Single-residue edits in a nanobody against a subtilase-type protease inhibitor

The target is a subtilase-type protease inhibitor from an unclassified Streptomyces, and the sequence shown may be one domain of it. Proteins of this family block subtilisin-like serine proteases. Every structure and every binding effect described here is computed, not measured in a laboratory.

Target sequence: MVFTVAHGSGAPTDTVMRASTLSCSYTAEGTHPAPRAACDALNATDGELDRLLATPNASRACPKHFAPVTVTADGVLHGRRVAWKHTFSNACMMSATLNGNPVYAF

The starting design is a nanobody (a single-domain VHH antibody) of 116 residues. Residues are numbered sequentially along each chain, not by an antibody numbering scheme.

Starting design: EVQLQASGGGLVQAGGSLRLSCAASRSIAGSFEMGWYRQAPGKQRELVASIFINGITYYPDSVKGRFAISRDNAENTVYLQMNSLKPEDTAVYYCNTIDRFFRMFWGQGTQVTVSS

Structure prediction before any mutation:
Amino acid sequence: MVFTVAHGSGAPTDTVMRASTLSCSYTAEGTHPAPRAACDALNATDGELDRLLATPNASRACPKHFAPVTVTADGVLHGRRVAWKHTFSNACMMSATLNGNPVYAF
Amino acid sequence: EVQLQASGGGLVQAGGSLRLSCAASRSIAGSFEMGWYRQAPGKQRELVASIFINGITYYPDSVKGRFAISRDNAENTVYLQMNSLKPEDTAVYYCNTIDRFFRMFWGQGTQVTVSS
Repeated sequence: MVFTVAHGSGAPTDTVMRASTLSCSYTAEGTHPAPRAACDALNATDGELDRLLATPNASRACPKHFAPVTVTADGVLHGRRVAWKHTFSNACMMSATLNGNPVYAF
Repeated sequence: EVQLQASGGGLVQAGGSLRLSCAASRSIAGSFEMGWYRQAPGKQRELVASIFINGITYYPDSVKGRFAISRDNAENTVYLQMNSLKPEDTAVYYCNTIDRFFRMFWGQGTQVTVSS
């Protein structure tokens, strides 16, 4: 699995700000700084990566400016191909949604 | 957690300039984004400048070309240079950071008043 955080709306020319590799087989491995915690959170999605977005801090108010940030996940998870992305309207919305999620904490 | 202290506000004539500073209590070198926001009475807080960890900056059209954000990682400080100030720029200005864990921290505000 490869995870990226990029400035922009997911265009191929968008600048990737950071990237991490993660393997969640018998052991948690990769360039991710906390691979065990990331694998546990990823496995808890049961293959539905939209579930990474399911615990937003609903009480946080964010300004409505548009400065998009896109997160991606690509590779193989539990024998299935994954090509997933999500675009936040700005970094405040990303912060509110991902708030401590270990998968993108690299 | 990180503490942010904004300073440099004051009263300035229209067309003047002001430089705001935001001092951080910890290293900002790993911060995902640093930002400046403003809030006028009765209005919602709005972004006026941001700088990402890779140096990319963002400005809304209302301030583009007049405001410039910069960061000094050695001094743990973020700056906002405000030029060609207008009475509409009158607000309390706040700095914030989003850390590598996507936690958001806010500083206390500094008042900027632009008189005509």

In the starting model, the third binding loop (CDR3) lies along a target helix, where Ile98 meets the target's Ala91 and Ser95, Phe102 meets Met94 and Leu98, and Met104 meets Cys92. The second loop (CDR2) covers neighbouring strands, with Phe52 against the target's His7, Met17 and Val69. Phe32, in the first loop (CDR1), bridges the two regions. Framework residues Tyr37 and Leu47 rest on the target's Pro63 and His65. The surface is largely hydrophobic, with a few polar groups at its margins. Each variant below carries one edit and is compared with the parent sequence, meaning the best design so far.

1. The first edit is Phe32 to Val, in CDR1. In the parent sequence, Phe32 lies against the target's Val5, Met17 and Met94. Phe32 to Val, applied to this binder, is predicted to yield a looser binder of the target, and the parent sequence stands. The modelling settles on no reliable placement for the variant, so its new contacts are unknown. A likely reason is size: valine is too small to cover all three target residues.

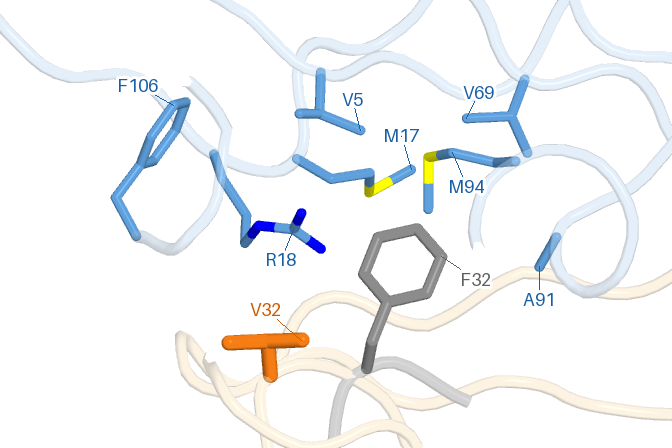
Close-up of Phe32 to Val, with the old side chain in gray, the new one in orange and the target's residues, among them Val5, Met17 and Met94, in blue. Only one of the repeated predictions is pictured each time, with dashes for its possible hydrogen bonds; a bond that most other predictions lack is treated as absent in the text.

2. The next edit is Arg100 to Thr, in CDR3. Arg100 makes only light contact with the target's Arg18, Pro33, Tyr104, Ala105 and Phe106. Variant Arg100 to Thr behaves, by prediction, as a compromised binder, and the parent sequence is kept. No dependable pose is available. Threonine is short and uncharged, so it probably cannot reach the several residues that the long arginine skirts.

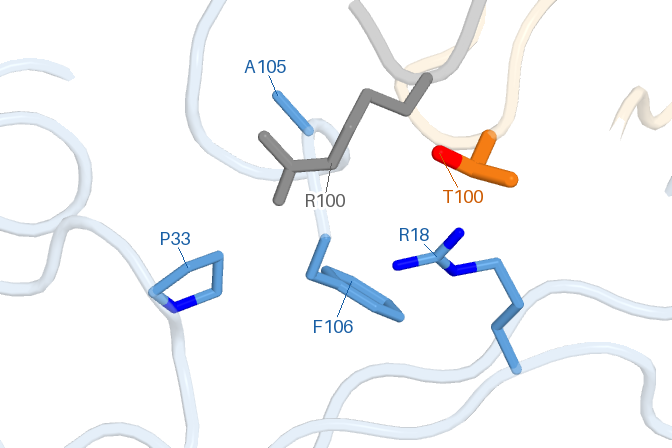
Close-up of Arg100 to Thr, with the target's Arg18, Pro33, Ala105 and Phe106.

3. In CDR2, the edit is Asn54 to His. Asn54 sits against the target's Met17. For variant Asn54 to His, the predicted affinity shows a plain loss, and asparagine stays. The model gives no trustworthy position for the histidine. Its ring is bulkier than the asparagine side chain and may fit poorly here, though without a pose this remains a guess.

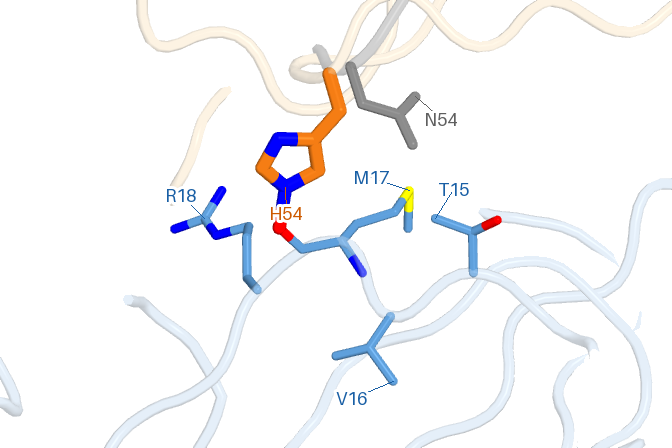
Close-up of Asn54 to His, with the target's Thr15, Val16, Met17 and Arg18.

4. The edit Arg100 to Glu replaces a positive side chain with a negative one. The original arginine grazes the target's Arg18, Pro33, Tyr104, Ala105 and Phe106. Arg100 to Glu, applied to this binder, yields a much looser binder in the predictions, and is not carried forward. Again the pose is uncertain. An acid might have been expected to suit the target's Arg18, so simple charge attraction does not account for the result; what seems to matter is losing the arginine itself.

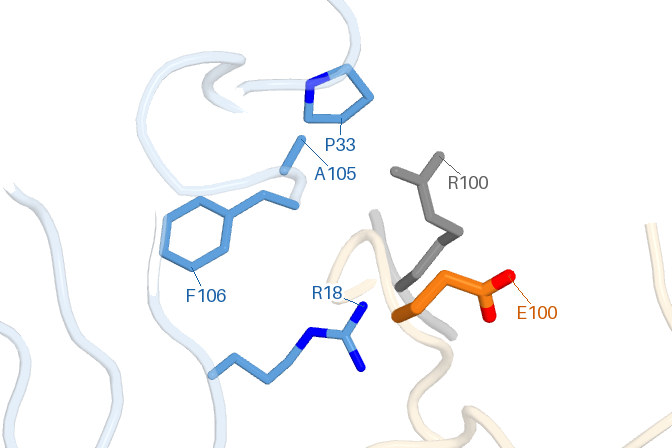
Close-up of Arg100 to Glu, with the target's Arg18, Pro33, Ala105 and Phe106.

5. The edit Ile98 to Val trims one carbon from a CDR3 side chain. Ile98 rests on the target's Ala91 and Ser95, on the helix. Variant Ile98 to Val behaves as a compromised binder in the modelling, and isoleucine is retained. The variant's contacts cannot be read with confidence. Since valine keeps the hydrophobic character, the likely cost is the lost bulk.

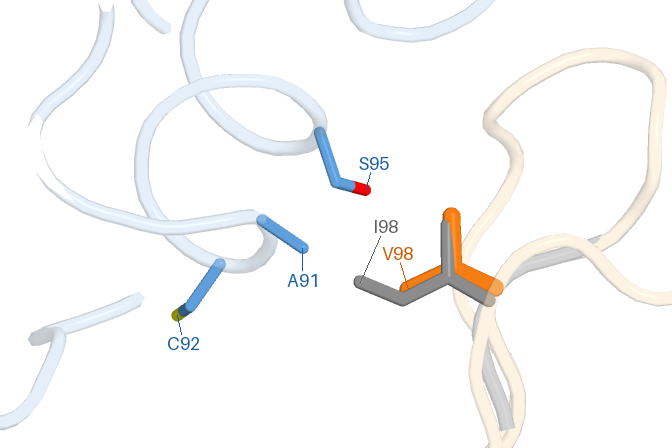
Close-up of Ile98 to Val, with the target's Ala91, Cys92 and Ser95.

6. At the same position, the edit is Ile98 to Gln, which replaces the hydrocarbon side chain against Ala91 and Ser95 with a polar one of similar length. For variant Ile98 to Gln, the predicted affinity falls by a large margin, and the parent sequence is unchanged. The glutamine has no well-defined placement. Its polar amide is probably a poor match for a spot that isoleucine fills with purely hydrophobic contact.

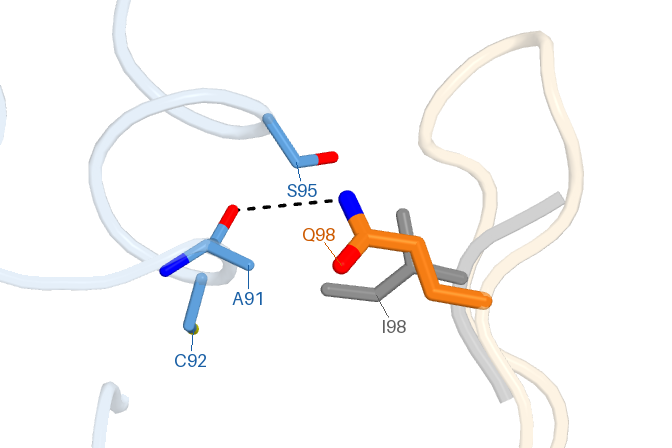
Close-up of Ile98 to Gln, with the target's Ala91, Cys92 and Ser95.

7. The edit Tyr58 to Leu lies at the end of CDR2. Tyr58 covers the target's Phe66 and Ala67, in a loop. Tyr58 to Leu, applied to this binder, is expected to yield a looser binder of the target, so tyrosine stays. The variant's interface is not resolved with any confidence. Leucine is hydrophobic but lacks the aromatic ring, which probably suits the neighbouring phenylalanine better.

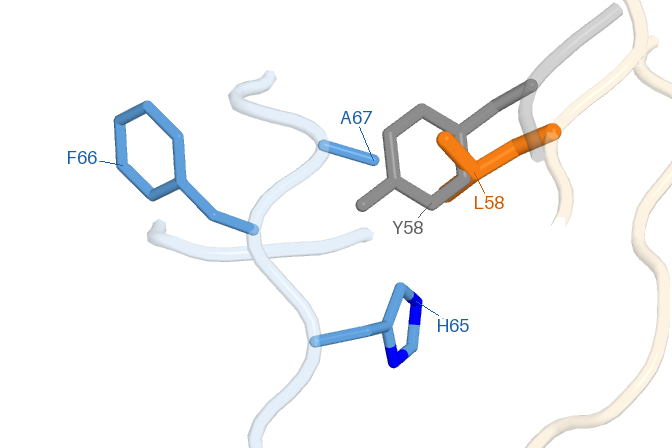
Close-up of Tyr58 to Leu, with the target's His65, Phe66 and Ala67.

8. The edit Arg100 to Asp puts a short acid where arginine lightly touches the target's Arg18, Pro33, Tyr104, Ala105 and Phe106. Variant Arg100 to Asp behaves as a compromised binder by prediction, and arginine is kept. There is no secure pose to inspect. Like threonine and glutamate, aspartate lacks arginine's long, positively charged side chain. The contacts do not explain why the glutamate variant is predicted to fare worse than this one.

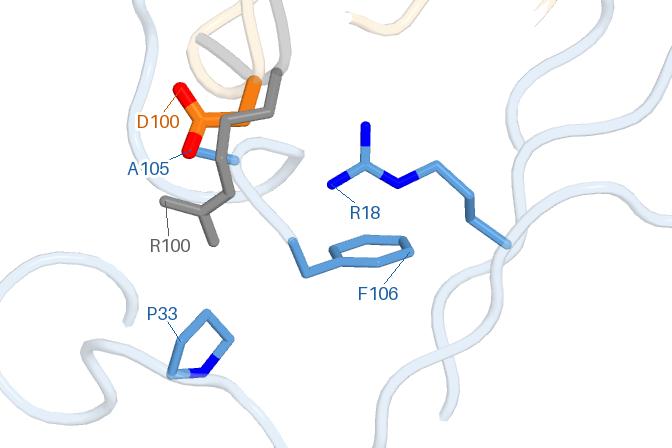
Close-up of Arg100 to Asp, with the target's Arg18, Pro33, Ala105 and Phe106.

9. The edit Arg103 to His is also in CDR3. Arg103 only brushes the target's Ser95. For variant Arg103 to His, the predicted affinity is at parity with the parent sequence, which is left as it was. The histidine lightly touches Ser95 and also Gly100 of the target, while the binder's Arg100 comes to rest on Pro33. These are small additions at a lightly engaged position, which is consistent with little net change.

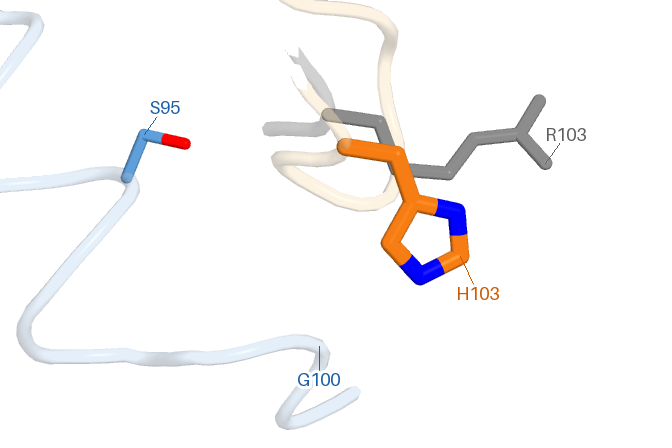
Close-up of Arg103 to His, with the target's Ser95 and Gly100.

10. The edit Phe102 to Tyr adds a single hydroxyl group in CDR3. Phe102 lies against the target's Met94, Leu98 and Tyr104, and its backbone hydrogen-bonds to Ser95. Phe102 to Tyr, applied to this binder, yields a tighter binder of the target in the predictions, and Tyr102 is carried forward. All the earlier contacts remain, and the tyrosine side chain adds a hydrogen bond to the backbone of the target's Tyr104. Phe52 of the binder also gains contact with Ala91. The likely benefit is a polar bond won without giving up the aromatic ring.

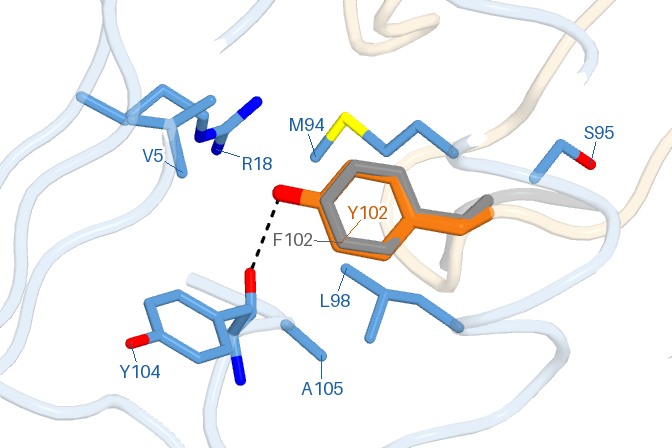
Close-up of Phe102 to Tyr, with target residues including Met94, Ser95, Leu98 and Tyr104.

11. The edit Phe32 to Tyr makes the same chemical change in CDR1. In the current parent sequence, Phe32 touches the target's Val5, Met17, Arg18 and Met94. Variant Phe32 to Tyr behaves as a severely compromised binder in the computation, and phenylalanine stays. The tyrosine has no reliable pose. Its hydroxyl is probably unwelcome among mostly hydrophobic neighbours.

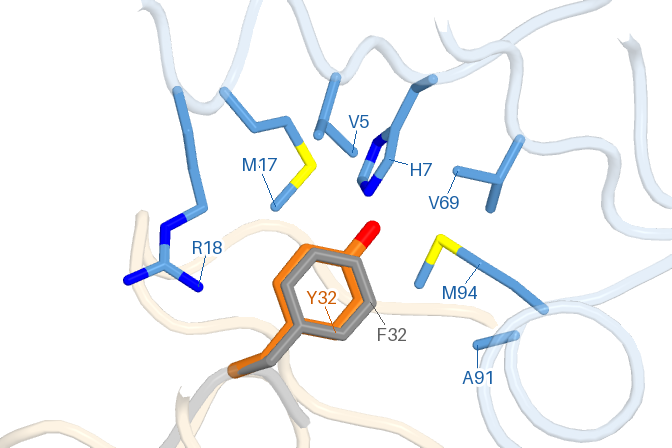
Close-up of Phe32 to Tyr, with target residues including Val5, Met17, Arg18 and Met94.

12. The edit Ile53 to Tyr falls in CDR2, where Ile53 has no steady contact with the target. For variant Ile53 to Tyr, the predicted affinity is at parity, and isoleucine is retained. The new tyrosine does lie against the target's Arg18. One added contact with a charged side chain, probably near the edge of the interface, seems to bring no net benefit.

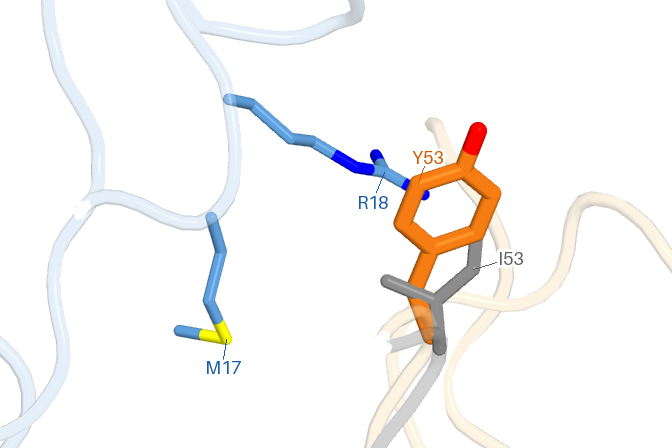
Close-up of Ile53 to Tyr, with the target's Met17 and Arg18.

13. The edit Phe32 to Met swaps the aromatic ring for a flexible, hydrophobic chain. Phe32 again starts against the target's Val5, Met17, Arg18 and Met94. Phe32 to Met, applied to this binder, is predicted to yield a far looser binder, and is set aside. The model offers no firm placement. Methionine is hydrophobic and fairly large, so the missing aromatic ring is the likeliest cause, although the contacts do not show why the smaller valine is predicted to do less harm.

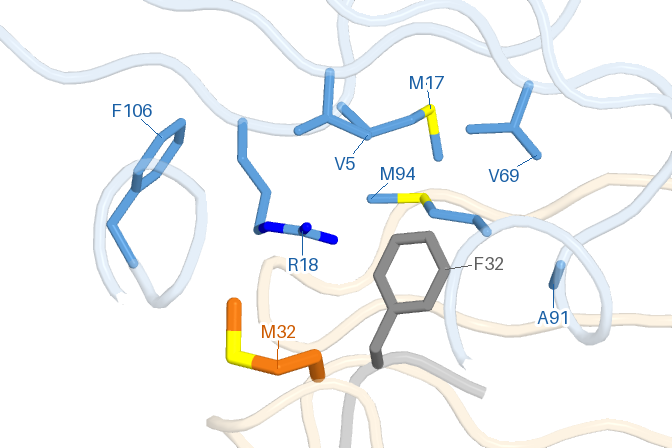
Close-up of Phe32 to Met, with target residues including Val5, Met17, Arg18 and Met94.

14. The edit Tyr102 to Ile acts on the residue introduced earlier. Tyr102 touches the target's Met94, Leu98 and Tyr104, and hydrogen-bonds through its backbone to Ser95 and through its side chain to the backbone of Tyr104. Variant Tyr102 to Ile behaves as a compromised binder by prediction, and tyrosine stays. Isoleucine keeps Met94 and the backbone bond to Ser95, but loses Leu98 and Tyr104. Elsewhere, Phe52 loses Ala91, Tyr58 loses His65, and Arg100 loses a hydrogen bond to the backbone of Ala105. Isoleucine has neither ring nor hydroxyl, which probably accounts for the losses at position 102 itself.

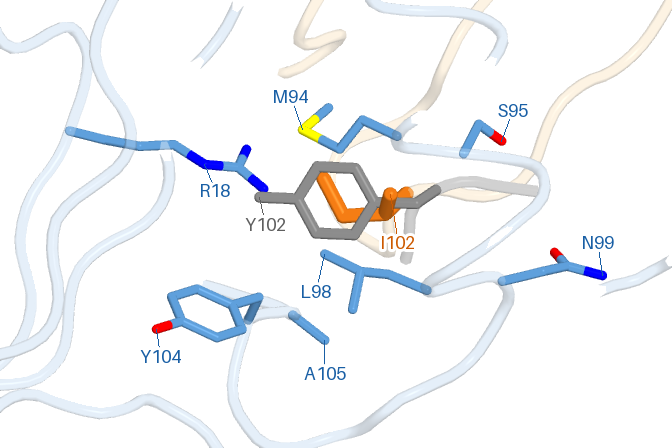
Close-up of Tyr102 to Ile, with target residues including Met94, Ser95, Leu98 and Tyr104.

15. The edit Ile98 to Gly removes the side chain that rests on the target's Ala91 and Ser95. For variant Ile98 to Gly, the predicted affinity shows a large loss, and isoleucine remains. No credible pose emerges. Glycine leaves nothing to fill the space against the helix, and it may also make the loop more flexible.

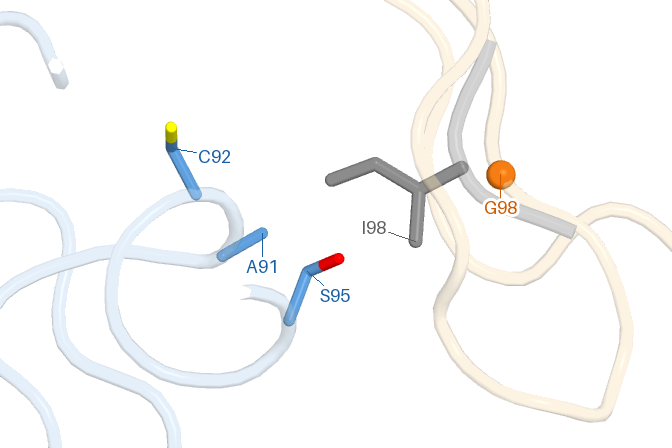
Close-up of Ile98 to Gly, with the target's Ala91, Cys92 and Ser95.

16. The edit Gly30 to Asn is in CDR1, at a residue without steady target contact. Gly30 to Asn, applied to this binder, yields a binder predicted to be equivalent to the parent sequence, which is not changed. The asparagine makes only slight contact with the target's Arg18, while Phe52 loses its contact with Ala91. Position 30 probably lies too far out for a modest polar side chain to add much.

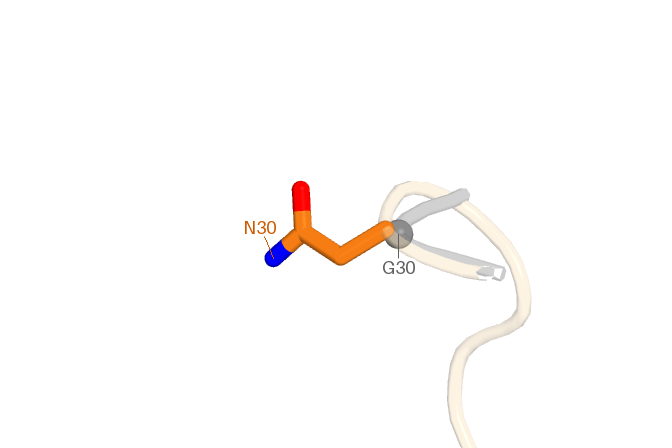
Close-up of Gly30 to Asn, where no target residue is close enough to be drawn.

17. The edit Glu33 to Asn, also in CDR1, replaces an acid with a neutral, shorter side chain. Glu33 lies against the target's Ala91. Variant Glu33 to Asn behaves as an improved binder in the predictions, and Asn33 is carried forward. The asparagine keeps the contact with Ala91, and Ile53 now meets the target's Arg18. These contacts explain the gain only in part. One plausible reason is that a negative charge gains nothing from sitting against alanine.

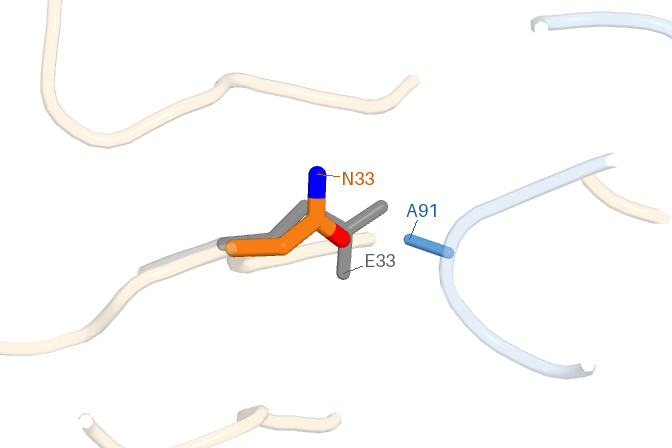
Close-up of Glu33 to Asn, with the target's Ala91.

18. The edit Asn54 to Asp exchanges an amide for an acid of nearly the same size in CDR2. Asn54 touches the target's Met17. For variant Asn54 to Asp, the predicted affinity shows a plain gain, and Asp54 is carried forward. The aspartate hydrogen-bonds to the target's His7 and lies against both His7 and Met17, while Ile53 gives up its contact with Arg18. An acid is a natural partner for histidine, which probably outweighs the contact lost nearby.

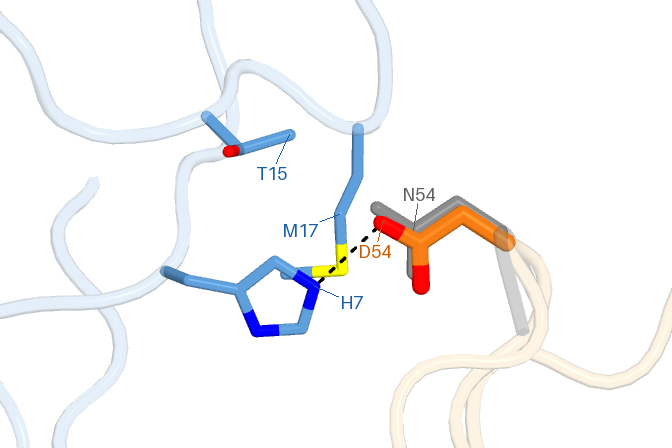
Close-up of Asn54 to Asp, with the target's His7, Thr15 and Met17.

19. The edit Phe101 to Tyr adds a hydroxyl in CDR3. Phe101 rests on the target's Ala105 and shares a backbone-to-backbone hydrogen bond with Gly100. Phe101 to Tyr, applied to this binder, yields a binder computed to be equivalent to the parent sequence, and phenylalanine is kept. The tyrosine preserves both interactions and adds contact with the target's Pro102. It gains no new hydrogen bond, which may be why the extra contact brings no clear benefit.

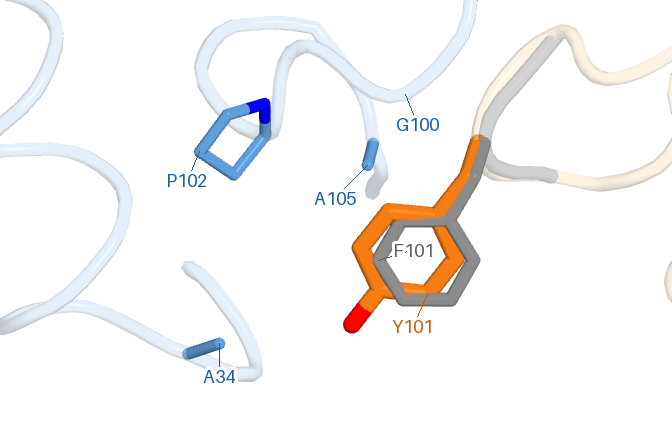
Close-up of Phe101 to Tyr, with the target's Ala34, Gly100, Pro102 and Ala105.

The best design overall is therefore the parent sequence left after the last variant. It differs from the starting design by Phe102 to Tyr, Glu33 to Asn and Asn54 to Asp, and is predicted to bind far better than the start, with a confidently modelled interface.

Final design: EVQLQASGGGLVQAGGSLRLSCAASRSIAGSFNMGWYRQAPGKQRELVASIFIDGITYYPDSVKGRFAISRDNAENTVYLQMNSLKPEDTAVYYCNTIDRFYRMFWGQGTQVTVSS

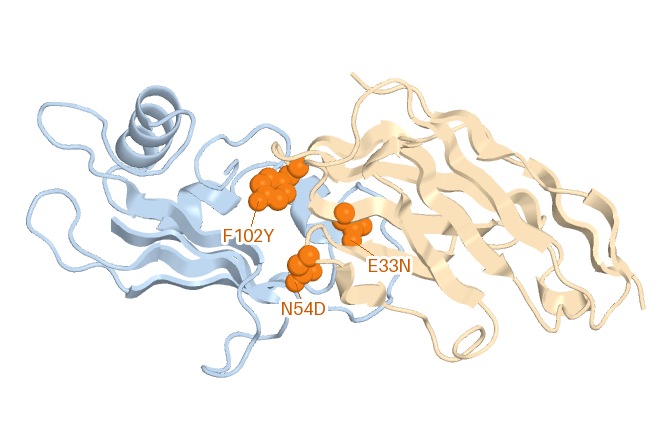
The whole final complex, with the target in pale blue, the binder in pale orange and the side chains that differ from the start shown as orange spheres.

What this target wants from a binder, as far as the predictions show, is a hydrophobic core with a few well-placed polar groups. At position 32 they favor phenylalanine: valine, methionine and tyrosine all lose, so both the ring and its lack of a hydroxyl appear to matter. At position 98 they favor isoleucine against the helix at Ala91 and Ser95, and disfavor a smaller or polar side chain. At position 58 they favor tyrosine over leucine.

Polar groups help where they find a partner. Tyrosine at 102 combines aromatic contact with a hydrogen bond to the backbone of the target's Tyr104, and both phenylalanine and isoleucine rank below it. Aspartate at 54 engages the target's His7, whereas histidine at that position is disfavored. Asparagine is preferred to glutamate at 33, though the contacts only partly say why. Arginine is favored at 100, where threonine, aspartate and glutamate all lose; in the final model it hydrogen-bonds to the backbone of the target's Ala105.

The edits tried at positions 30, 53, 101 and 103 leave predicted affinity about level, even where they add a contact, so a new contact alone is weak grounds for an edit. Tyr37, Leu47, Phe52, Ile56 and Met104 also touch the target in the final model, but none was varied, so their importance is inferred from contacts alone. For a new binder to this surface, the predictions favor keeping the aromatic and hydrophobic anchors, placing polar atoms only where the target offers a partner, and avoiding edits that shrink the side chain at 98 or remove the arginine at 100.